# Substitutions at a nanobody interface with an ACT domain

The target was an ACT domain-containing protein from Bacillota, possibly a single domain of it: MFVNQIAVFLENSKGRLKECASVISNAGVDVVSMSIADTKDFGILRAITRDNAKAMKALKEAGFIVSSNDLIGALVEDRPGGLTEVLSTLDTAGIGIEYMYSFANIDAQNALILLKVDNEQLAIKVLKESGAKLVENKII

The starting binder was a nanobody (VHH): DVQLQESGGGLVQAGGSLRLSCAASGSISSLNLVGWWRQAPGKEREFVARIIKSGSIKLADSVKGRFTISIDSAENTLALQMNRLKPEDTAVYYCFALDGDVYWGQGTQVTVSS

Modelled complex:
């Protein structure tokens, strides 16, 4: 039910994101999804790769500050209302979403939604009870 | 999840000093990054200082030479020593940590009067 992501702390300067992506690519690691949250002073690049351990090793050797964490992975039908059903289930249970992001094309019918929530145990329970499909470790 | 709790804020006159502390629920020295951000009224939250796991320190230009960041391993706390305080340092100061995600404390108010 969890997808491991890497998180890279980036100084706000031009080329740091490009440099980070190049390190992962040059290590031969395929990036499945990537997003960035920026502030005035720094950014957090969050990525799902096909080999997070290898990507993290390469990033650390290149001098990046990198860590990882697990997110709830929910498969939603790639249709109007699919995401809304997941969000409604969490809202009805009183679960706050700290952040989320998505990427399409897990298959022709589904998108993957990655969720950080304030109550993971309850979130997994209520999502399963609603009939949502949760990612198992082998899907990526 | 990492839980963070700040203390040590208060009212101080310009030119004065304060020491902020941040307690963490786990070992603070094991976190990938720990640091301080601040938010003045009507402004966006801004970076102040951080220490990464290797011990490397970065400070915002506006506080260099006046603020010092450190970890007290015996007390398991992150500290911010603030010297030569100015009215523009008035803000809520937040402890933050990176350990896969970014975690924030609830903040402590620092007010510097003229």
């Amino acid at each position: 039910m969890f997808v491991n992501q890497i998180a890279v702390f980036l100084e706000n300067s031009k080329g740091r994101l490009k440099e980070c992506a190049s390190v992962i690519s040059n290590a031969g690691v395929d990036v499945v999804s990537m997003s960035i949250a920026d502030t005035k002073d720094f950014g957090i690049l969050r990525a799902i790769t096909r080999d997070n351990a290898k990507a993290m090793k390469a990033l650390k050797e290149a001098g990046f500050i990198v860590s990882s964490n697990d997110l709830i992975g929910a498969l939603v039908e790639d249709r109007p209302g699919g995401l809304t059903e997941v969000l409604s289930t969490l809202d009805t249970a009183g679960i706050g979403i700290e952040y989320m992001y998505s990427f399409a094309n897990i298959d022709a019918q589904n998108a993957l939604i990655l969720l950080k929530v304030d109550n993971e145990q309850l979130a997994i329970k209520v999502l399963k009870e609603s009939g949502a499909k949760l990612v198992e470790n082998k899907i990526i | 999840d990492v839980q963070l709790q700040e203390s040590g804020g208060g009212l101080v006159q310009a030119g004065g000093s304060l020491r902020l502390s941040c307690a963490a629920s786990g070992s603070i020295s094991s976190l990938n990054l720990v640091g301080w951000w601040r938010q003045a009224p009507g402004k966006e939250r801004e970076f102040v200082a951080r220490i990464i796991k290797s011990g490397s320190i970065k400070l915002a230009d506006s506080v260099k030479g006046r603020f010092t960041i450190s970890i007290d391993s015996a007390e398991n706390t992150l500290a911010l020593q603030m010297n030569r305080l100015k009215p523009e340092d008035t803000a809520v100061y937040y402890c933050f940590a990176l350990d896969g995600d970014v975690y924030w404390g609830q903040g402590t108010q620092v007010t510097v009067s003229s």

Residues are numbered sequentially along each chain, not by an antibody scheme. The site lay mostly on the target's β-strands, where F9, F42 and I44, with loop residue I65, offered nonpolar surface. Its polar side chains included E11, D41, R46, S67, N69, Y99 and K116. The nanobody met this site with its framework and all three complementarity-determining regions (CDRs).

All structures and binding effects were computed, not measured. Each trial was built on and compared with the template, the best design up to that point.

## Trial 1: V102S

Binder V102, in CDR3, rested against target I44. With serine in its place, the modelled interface deteriorated. No reliable binding pose emerged, but a small polar side chain was probably a poor partner for isoleucine. The starting design remained the template.

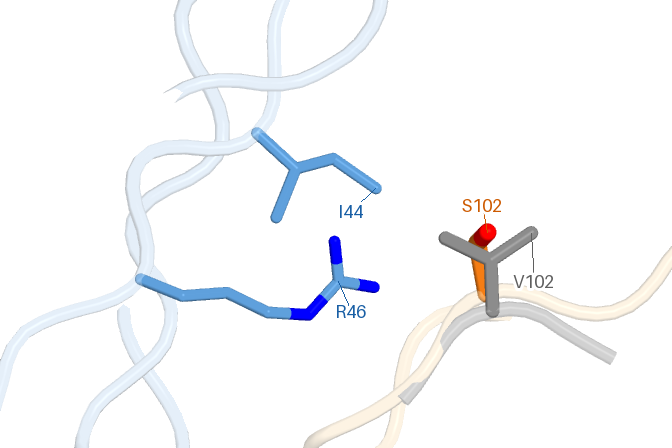
V102S near target I44 and R46, with the old side chain in gray, the new one in orange and target residues in blue. The close-ups each come from a single predicted structure, whose polar contacts are dashed; a bond that most other predictions lack is treated as absent in the text.

## Trial 2: G100T + Y103W

In CDR3, G100 made a backbone hydrogen bond to target S67, while Y103 grazed target K116. Enlarging both caused the modelled interface to deteriorate, and the pair was dropped. The complex could not be placed with confidence. Branched threonine may have strained a turn suited to glycine, although the tryptophan could also have been responsible.

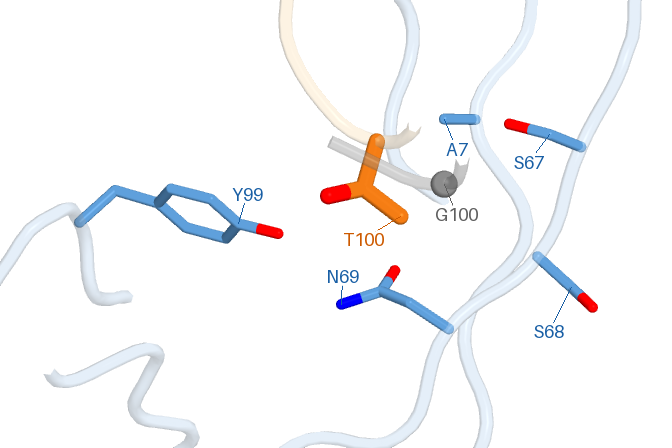
G100T with target A7, S67, S68, N69 and Y99.

## Trial 3: K58Y + D99N

K58 in CDR2 formed a salt bridge with target E11, and D99 in CDR3 lightly touched target S67 and S68. The modelled interface deteriorated when both charges were removed, so neither substitution was kept. The new contacts were uncertain. Tyrosine cannot form the salt bridge, a plausible cost that could not be separated from the effect of D99N.

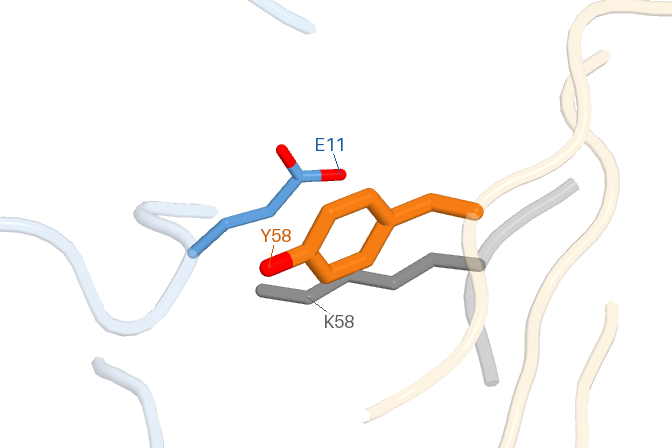
K58Y beside target E11.

## Trial 4: D99Q + G100L

These CDR3 neighbors lay along a target strand, D99 brushing S67 and S68 and G100 bonding to S67 through the backbone. The result was a deterioration of the modelled interface, and the template stood. Without a dependable pose, crowding or lost flexibility at position 100 was only a possible explanation.

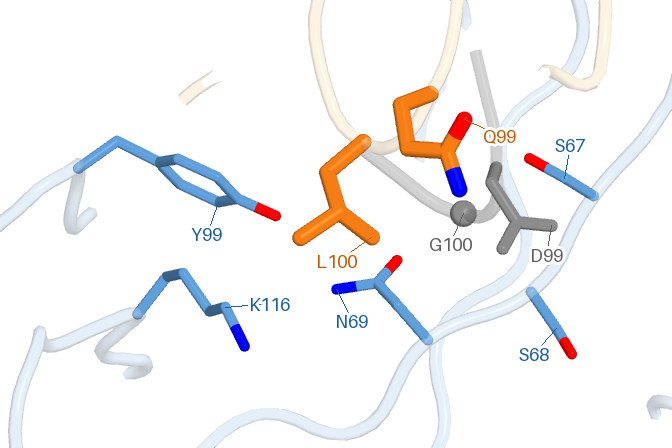
D99Q + G100L with target S67, S68, N69, Y99 and K116.

## Trial 5: S56A

S56 in CDR2 had no persistent contact with the target. Alanine left the modelled interface essentially unchanged and was not adopted. It found no steady partner either, suggesting that the serine hydroxyl mattered little to the interface.

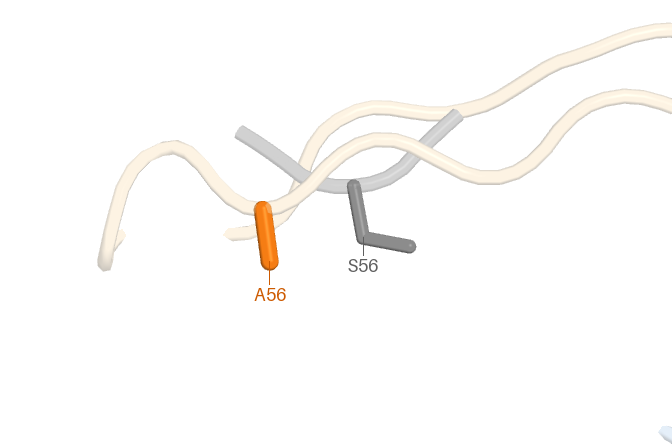
S56A, with no target residue close enough to be drawn.

## Trial 6: N32H

N32 in CDR1 lay against target S67. With histidine there, the modelled interface was about the same. The ring reached target V66 as well as S67, and framework W37 gained contact with target F9. These additions brought no evident benefit, and the template kept asparagine.

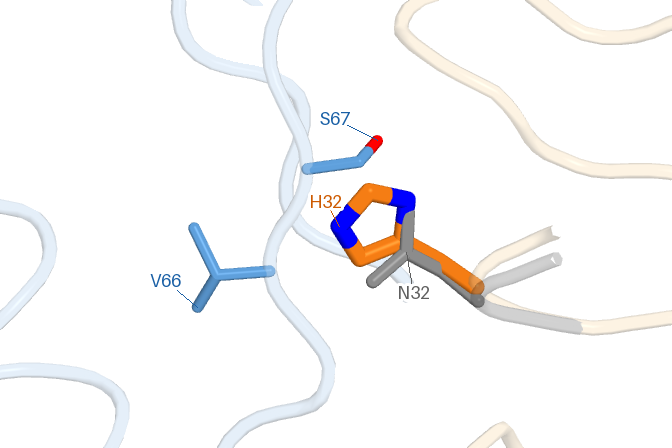
N32H beside target V66 and S67.

## Trial 7: L98F

L98 in CDR3 leaned on target F9. Replacing it with phenylalanine improved the modelled interface greatly. The ring retained F9 and extended to target A7, V8, I44, I65 and S67. Elsewhere, binder N32 gained a hydrogen bond to the backbone of target V66, while binder K58 lost its salt bridge with target E11.

The larger, flat side chain probably filled a mostly nonpolar patch that leucine had only partly covered, shielding more of it from water. The L98F design became the template.

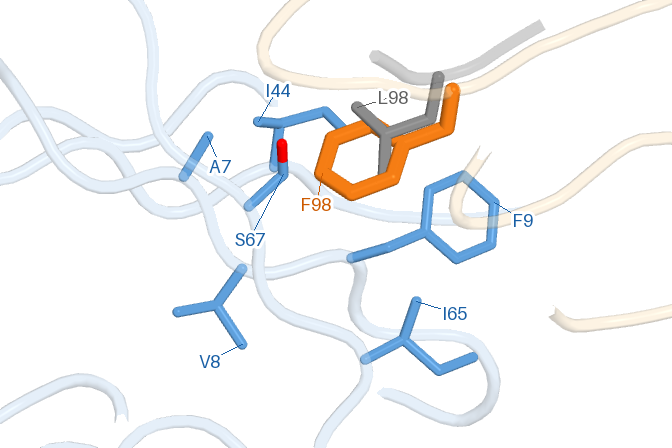
L98F among target A7, V8, F9, I44, I65 and S67.

## Trial 8: N32D + D99L

N32 in CDR1 now hydrogen-bonded to target S67 and the V66 backbone, and D99 in CDR3 also bonded to S67. The modelled interface neither improved nor deteriorated appreciably, so the template stayed. D32 preserved the S67 bond, whereas L99 only skimmed that residue. Binder V102 gained contact with target F9, but binder D1 lost its salt bridge to target K116, and binder D101 its hydrogen bonds to target N69 and Y99. Gains and losses may have cancelled.

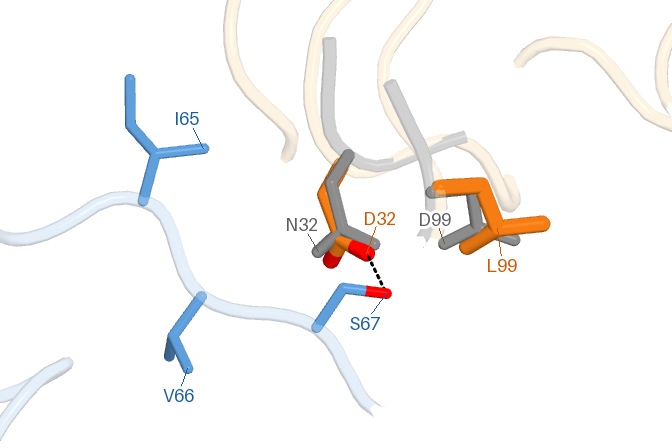
N32D + D99L with target I65, V66 and S67.

## Trial 9: D101S

D101 in CDR3 formed salt bridges with target R46 and K116 and hydrogen bonds with target N69 and Y99. Serine made little difference to the modelled interface and was not retained. It had only glancing contacts with target R46, E98, Y99 and K116, while framework F47 gained a backbone hydrogen bond to target D41. The aspartate's interactions may have done little more than repay the cost of removing water from its charge.

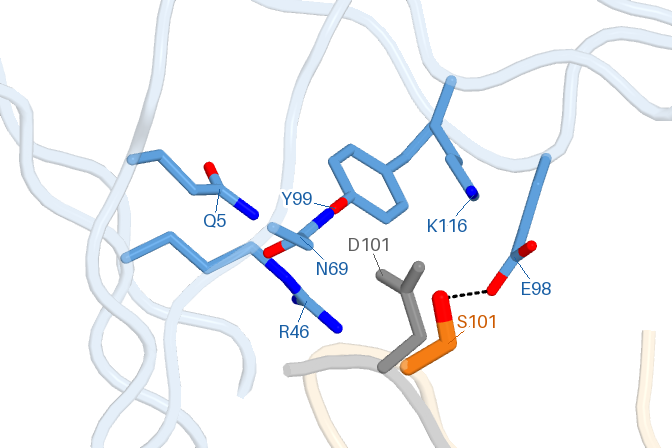
D101S near target R46, N69, E98, Y99 and K116.

## Trial 10: I52W + D99L

I52 in CDR2 sat against target I65, and D99 in CDR3 hydrogen-bonded to target S67. The modelled interface deteriorated sharply, no credible pose was found, and the pair was rejected. Because D99L had been tolerated in trial 8, the bulky tryptophan was the likelier cause, though it was not tested alone.

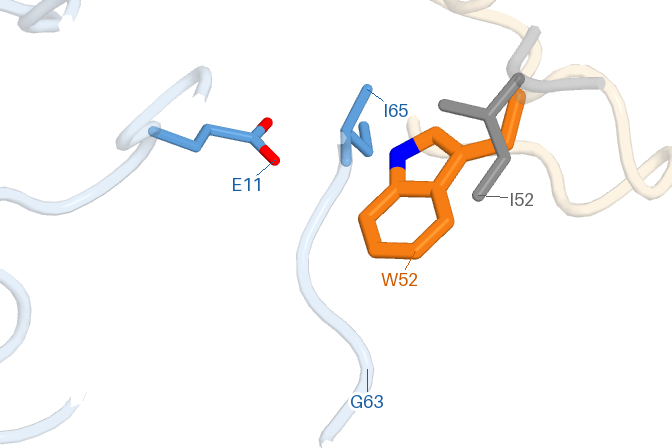
I52W with target E11, G63 and I65.

## Trial 11: S29L

S29 in CDR1 did not steadily touch the target. After its replacement by leucine, the modelled interface held roughly level and the template was unchanged. Leucine also lacked a lasting contact, which probably explains the tolerance. The salt bridge from binder D1 to target K116 disappeared without apparent cost.

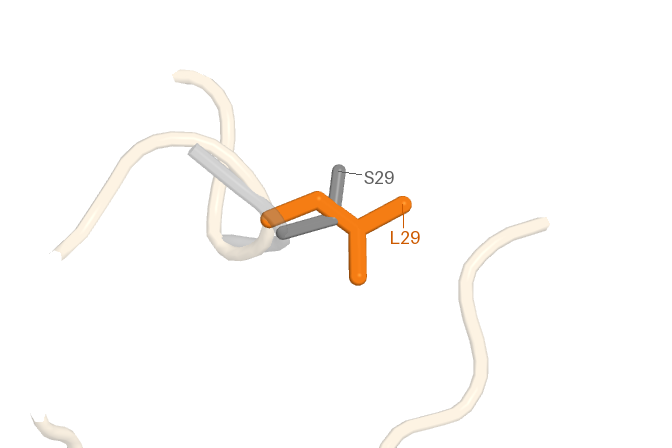
S29L, with no target residue near enough to be shown.

## Trial 12: F96K

F96, at the base of CDR3, contacted the rings of target F9 and F42. Lysine brought a large deterioration in the modelled interface and was discarded. It kept contact with F42 but not F9, and framework W37 parted from F42, although binder V102 reached F9. Placing a charge within this aromatic cluster was probably costly.

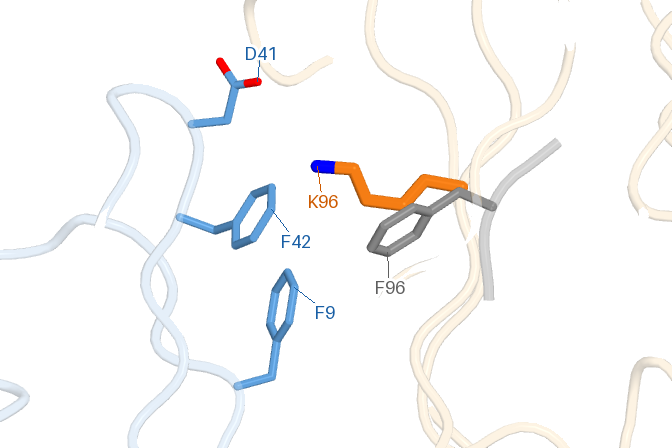
F96K near target F9, D41 and F42.

## Trial 13: F96Y

The same binder residue, lying against target F9 and F42, was changed to tyrosine. The modelled interface stayed much as it was, and the template kept phenylalanine. Y96 merely brushed F9. As with lysine, binder W37 lost F42 and V102 gained F9, and polar links to target K116 and N69 also lapsed. Since both variants shed contacts, the penalty for lysine more likely came from its charge or its lack of a ring.

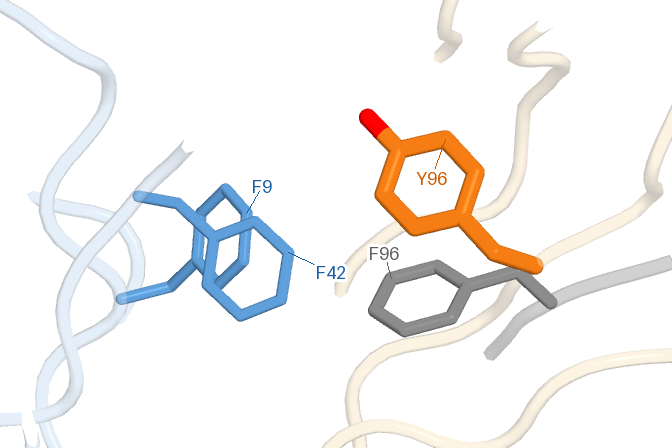
F96Y beside target F9 and F42.

## Trial 14: S29L + N32D

In CDR1, S29 had no stable target partner, while N32 hydrogen-bonded to target S67 and the V66 backbone. Together the substitutions improved the modelled interface. L29 still made no steady contact, and D32 held S67 but not V66. The backbone hydrogen bond to target S67 passed from binder G100 to D99, and binder D101 lost its salt bridge with target R46.

These contacts did not readily explain the gain, although CDR1 may have influenced how CDR3 settled. S29L had been neutral alone, and N32D neutral alongside D99L, so neither could take sole credit. Both joined L98F in the template.

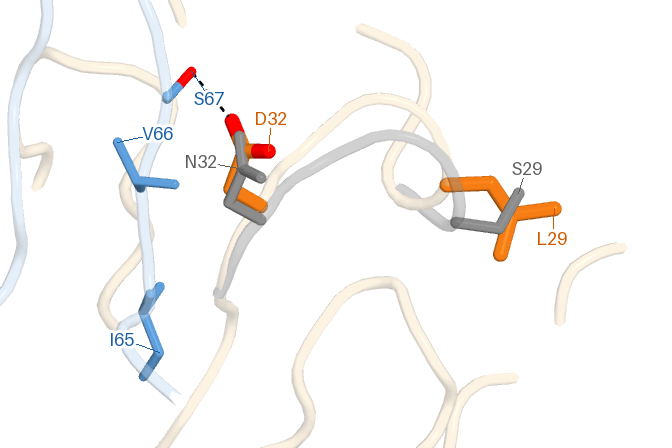
S29L + N32D with target I65, V66 and S67.

## Trial 15: F98Y + V102S

In CDR3, F98 contacted target A7, F9, I44, I65 and S67, and V102 contacted target F42 and I44. With a hydroxyl at each position, the modelled interface deteriorated markedly, and the template was retained. Y98 kept most of the ring's contacts and hydrogen-bonded to the backbone of target A7, V8 and F9. S102 lost I44, and framework W37 lost F9.

The new bonds may not have compensated for burying polar groups on a nonpolar surface. However, V102S had been unfavorable alone in trial 1, so tyrosine's own effect remained unknown.

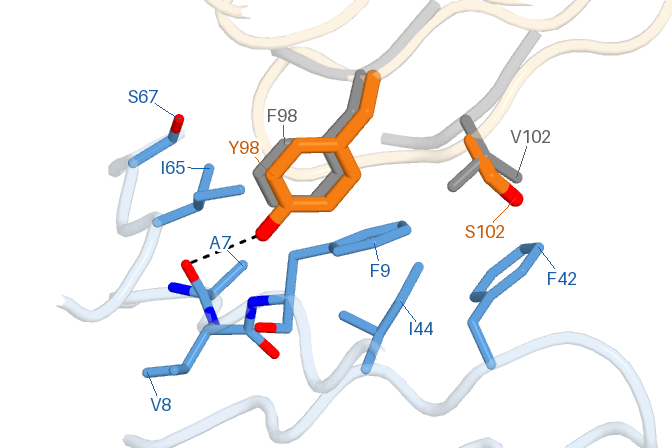
F98Y + V102S among target A7, V8, F9, F42, I44, I65 and S67.

## Trial 16: R50F + K58V

In CDR2, R50 formed a salt bridge with target E11, which K58 touched only marginally. The modelled interface deteriorated severely with this pair, and it was set aside. F50 lay against target F9, which framework W37 no longer reached, and V58 had no steady contact. Leaving E11 without a positive partner was a likely cause, though neither substitution was isolated.

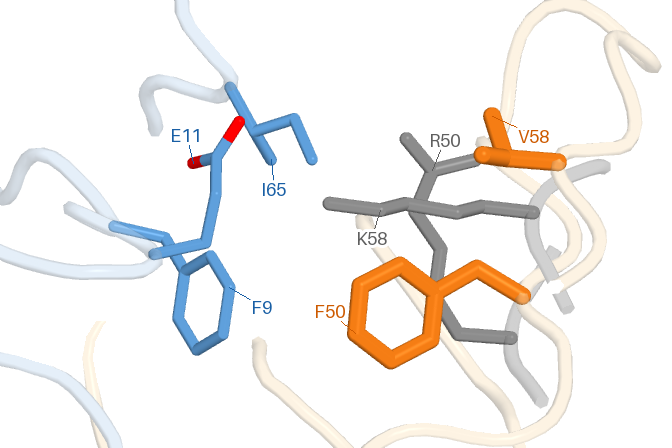
R50F + K58V with target F9, E11 and I65.

## Trial 17: G100L

In this template, G100 of CDR3 made a backbone hydrogen bond to target R46. A steep deterioration of the modelled interface followed its replacement, so glycine stayed. Leucine kept that bond, added another to target S67, and lay along S67, S68 and N69. Yet binder F96 lost target F9 and F42, and W37 lost F9.

The added bulk or reduced flexibility probably shifted the binder and loosened the aromatic cluster. New contacts from binder D101 to target R46 and from V102 to F9 evidently did not make up for it.

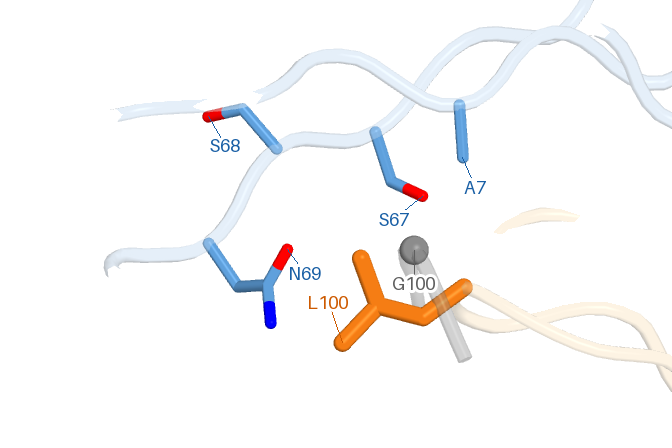
G100L beside target A7, S67, S68 and N69.

## Trial 18: D32S + F98K

D32 in CDR1 hydrogen-bonded to target S67, and F98 in CDR3 covered the patch around target A7, F9, I44 and I65. The modelled interface deteriorated greatly, and neither substitution was carried forward. No trustworthy pose remained to inspect. A charge on the nonpolar patch was the most plausible cause, but D32S may have contributed.

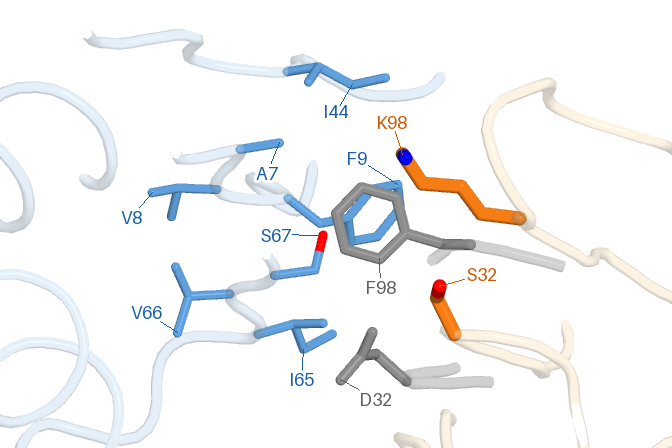
D32S + F98K with target A7, V8, F9, I44, I65, V66 and S67.

## The final design and the target's preferences

The best design, from trial 14, carried S29L + N32D + L98F: DVQLQESGGGLVQAGGSLRLSCAASGSILSLDLVGWWRQAPGKEREFVARIIKSGSIKLADSVKGRFTISIDSAENTLALQMNRLKPEDTAVYYCFAFDGDVYWGQGTQVTVSS

Its modelled interface was greatly improved over the start and was predicted with moderate confidence.

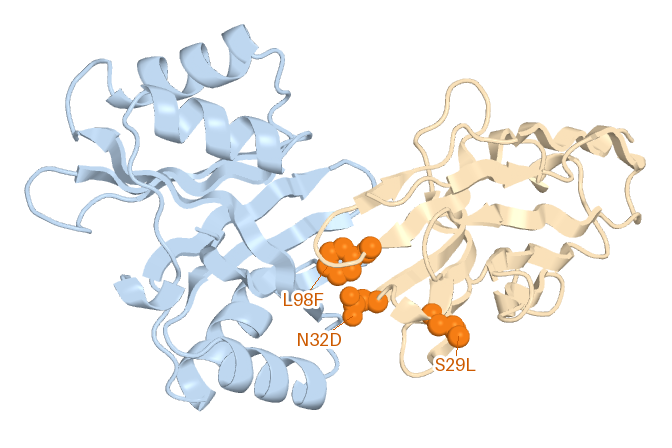
The whole final complex, with the target in pale blue, the binder in pale orange and the side chains of S29L + N32D + L98F as orange spheres.

The predictions chiefly favored nonpolar coverage of target F9, F42, I44 and I65. Phenylalanine at binder position 98 gave the clearest gain. Around it, they favored an aromatic ring at 96, valine at 102 and, less certainly, a moderately sized hydrophobic residue at 52. Binder L33, W37 and W104 completed this surface but were never varied.

Among the polar contacts, the favored design had binder R50 opposite target E11, framework R45 (also never varied) opposite target D41, and binder D32 bonded to target S67. D32 was predicted to help only in company with L29. Glycine was favored at binder position 100, whereas position 101 tolerated serine despite the aspartate's extensive interactions.

The predictions argued against lysine at 96, serine at 102 and leucine at 100. On the weaker evidence of paired substitutions, they also disfavored lysine at 98, tryptophan at 52 and removal of the positive charges facing target E11. Additional contacts did not by themselves improve predicted binding, particularly when they came at the expense of the aromatic cluster on target F9 and F42.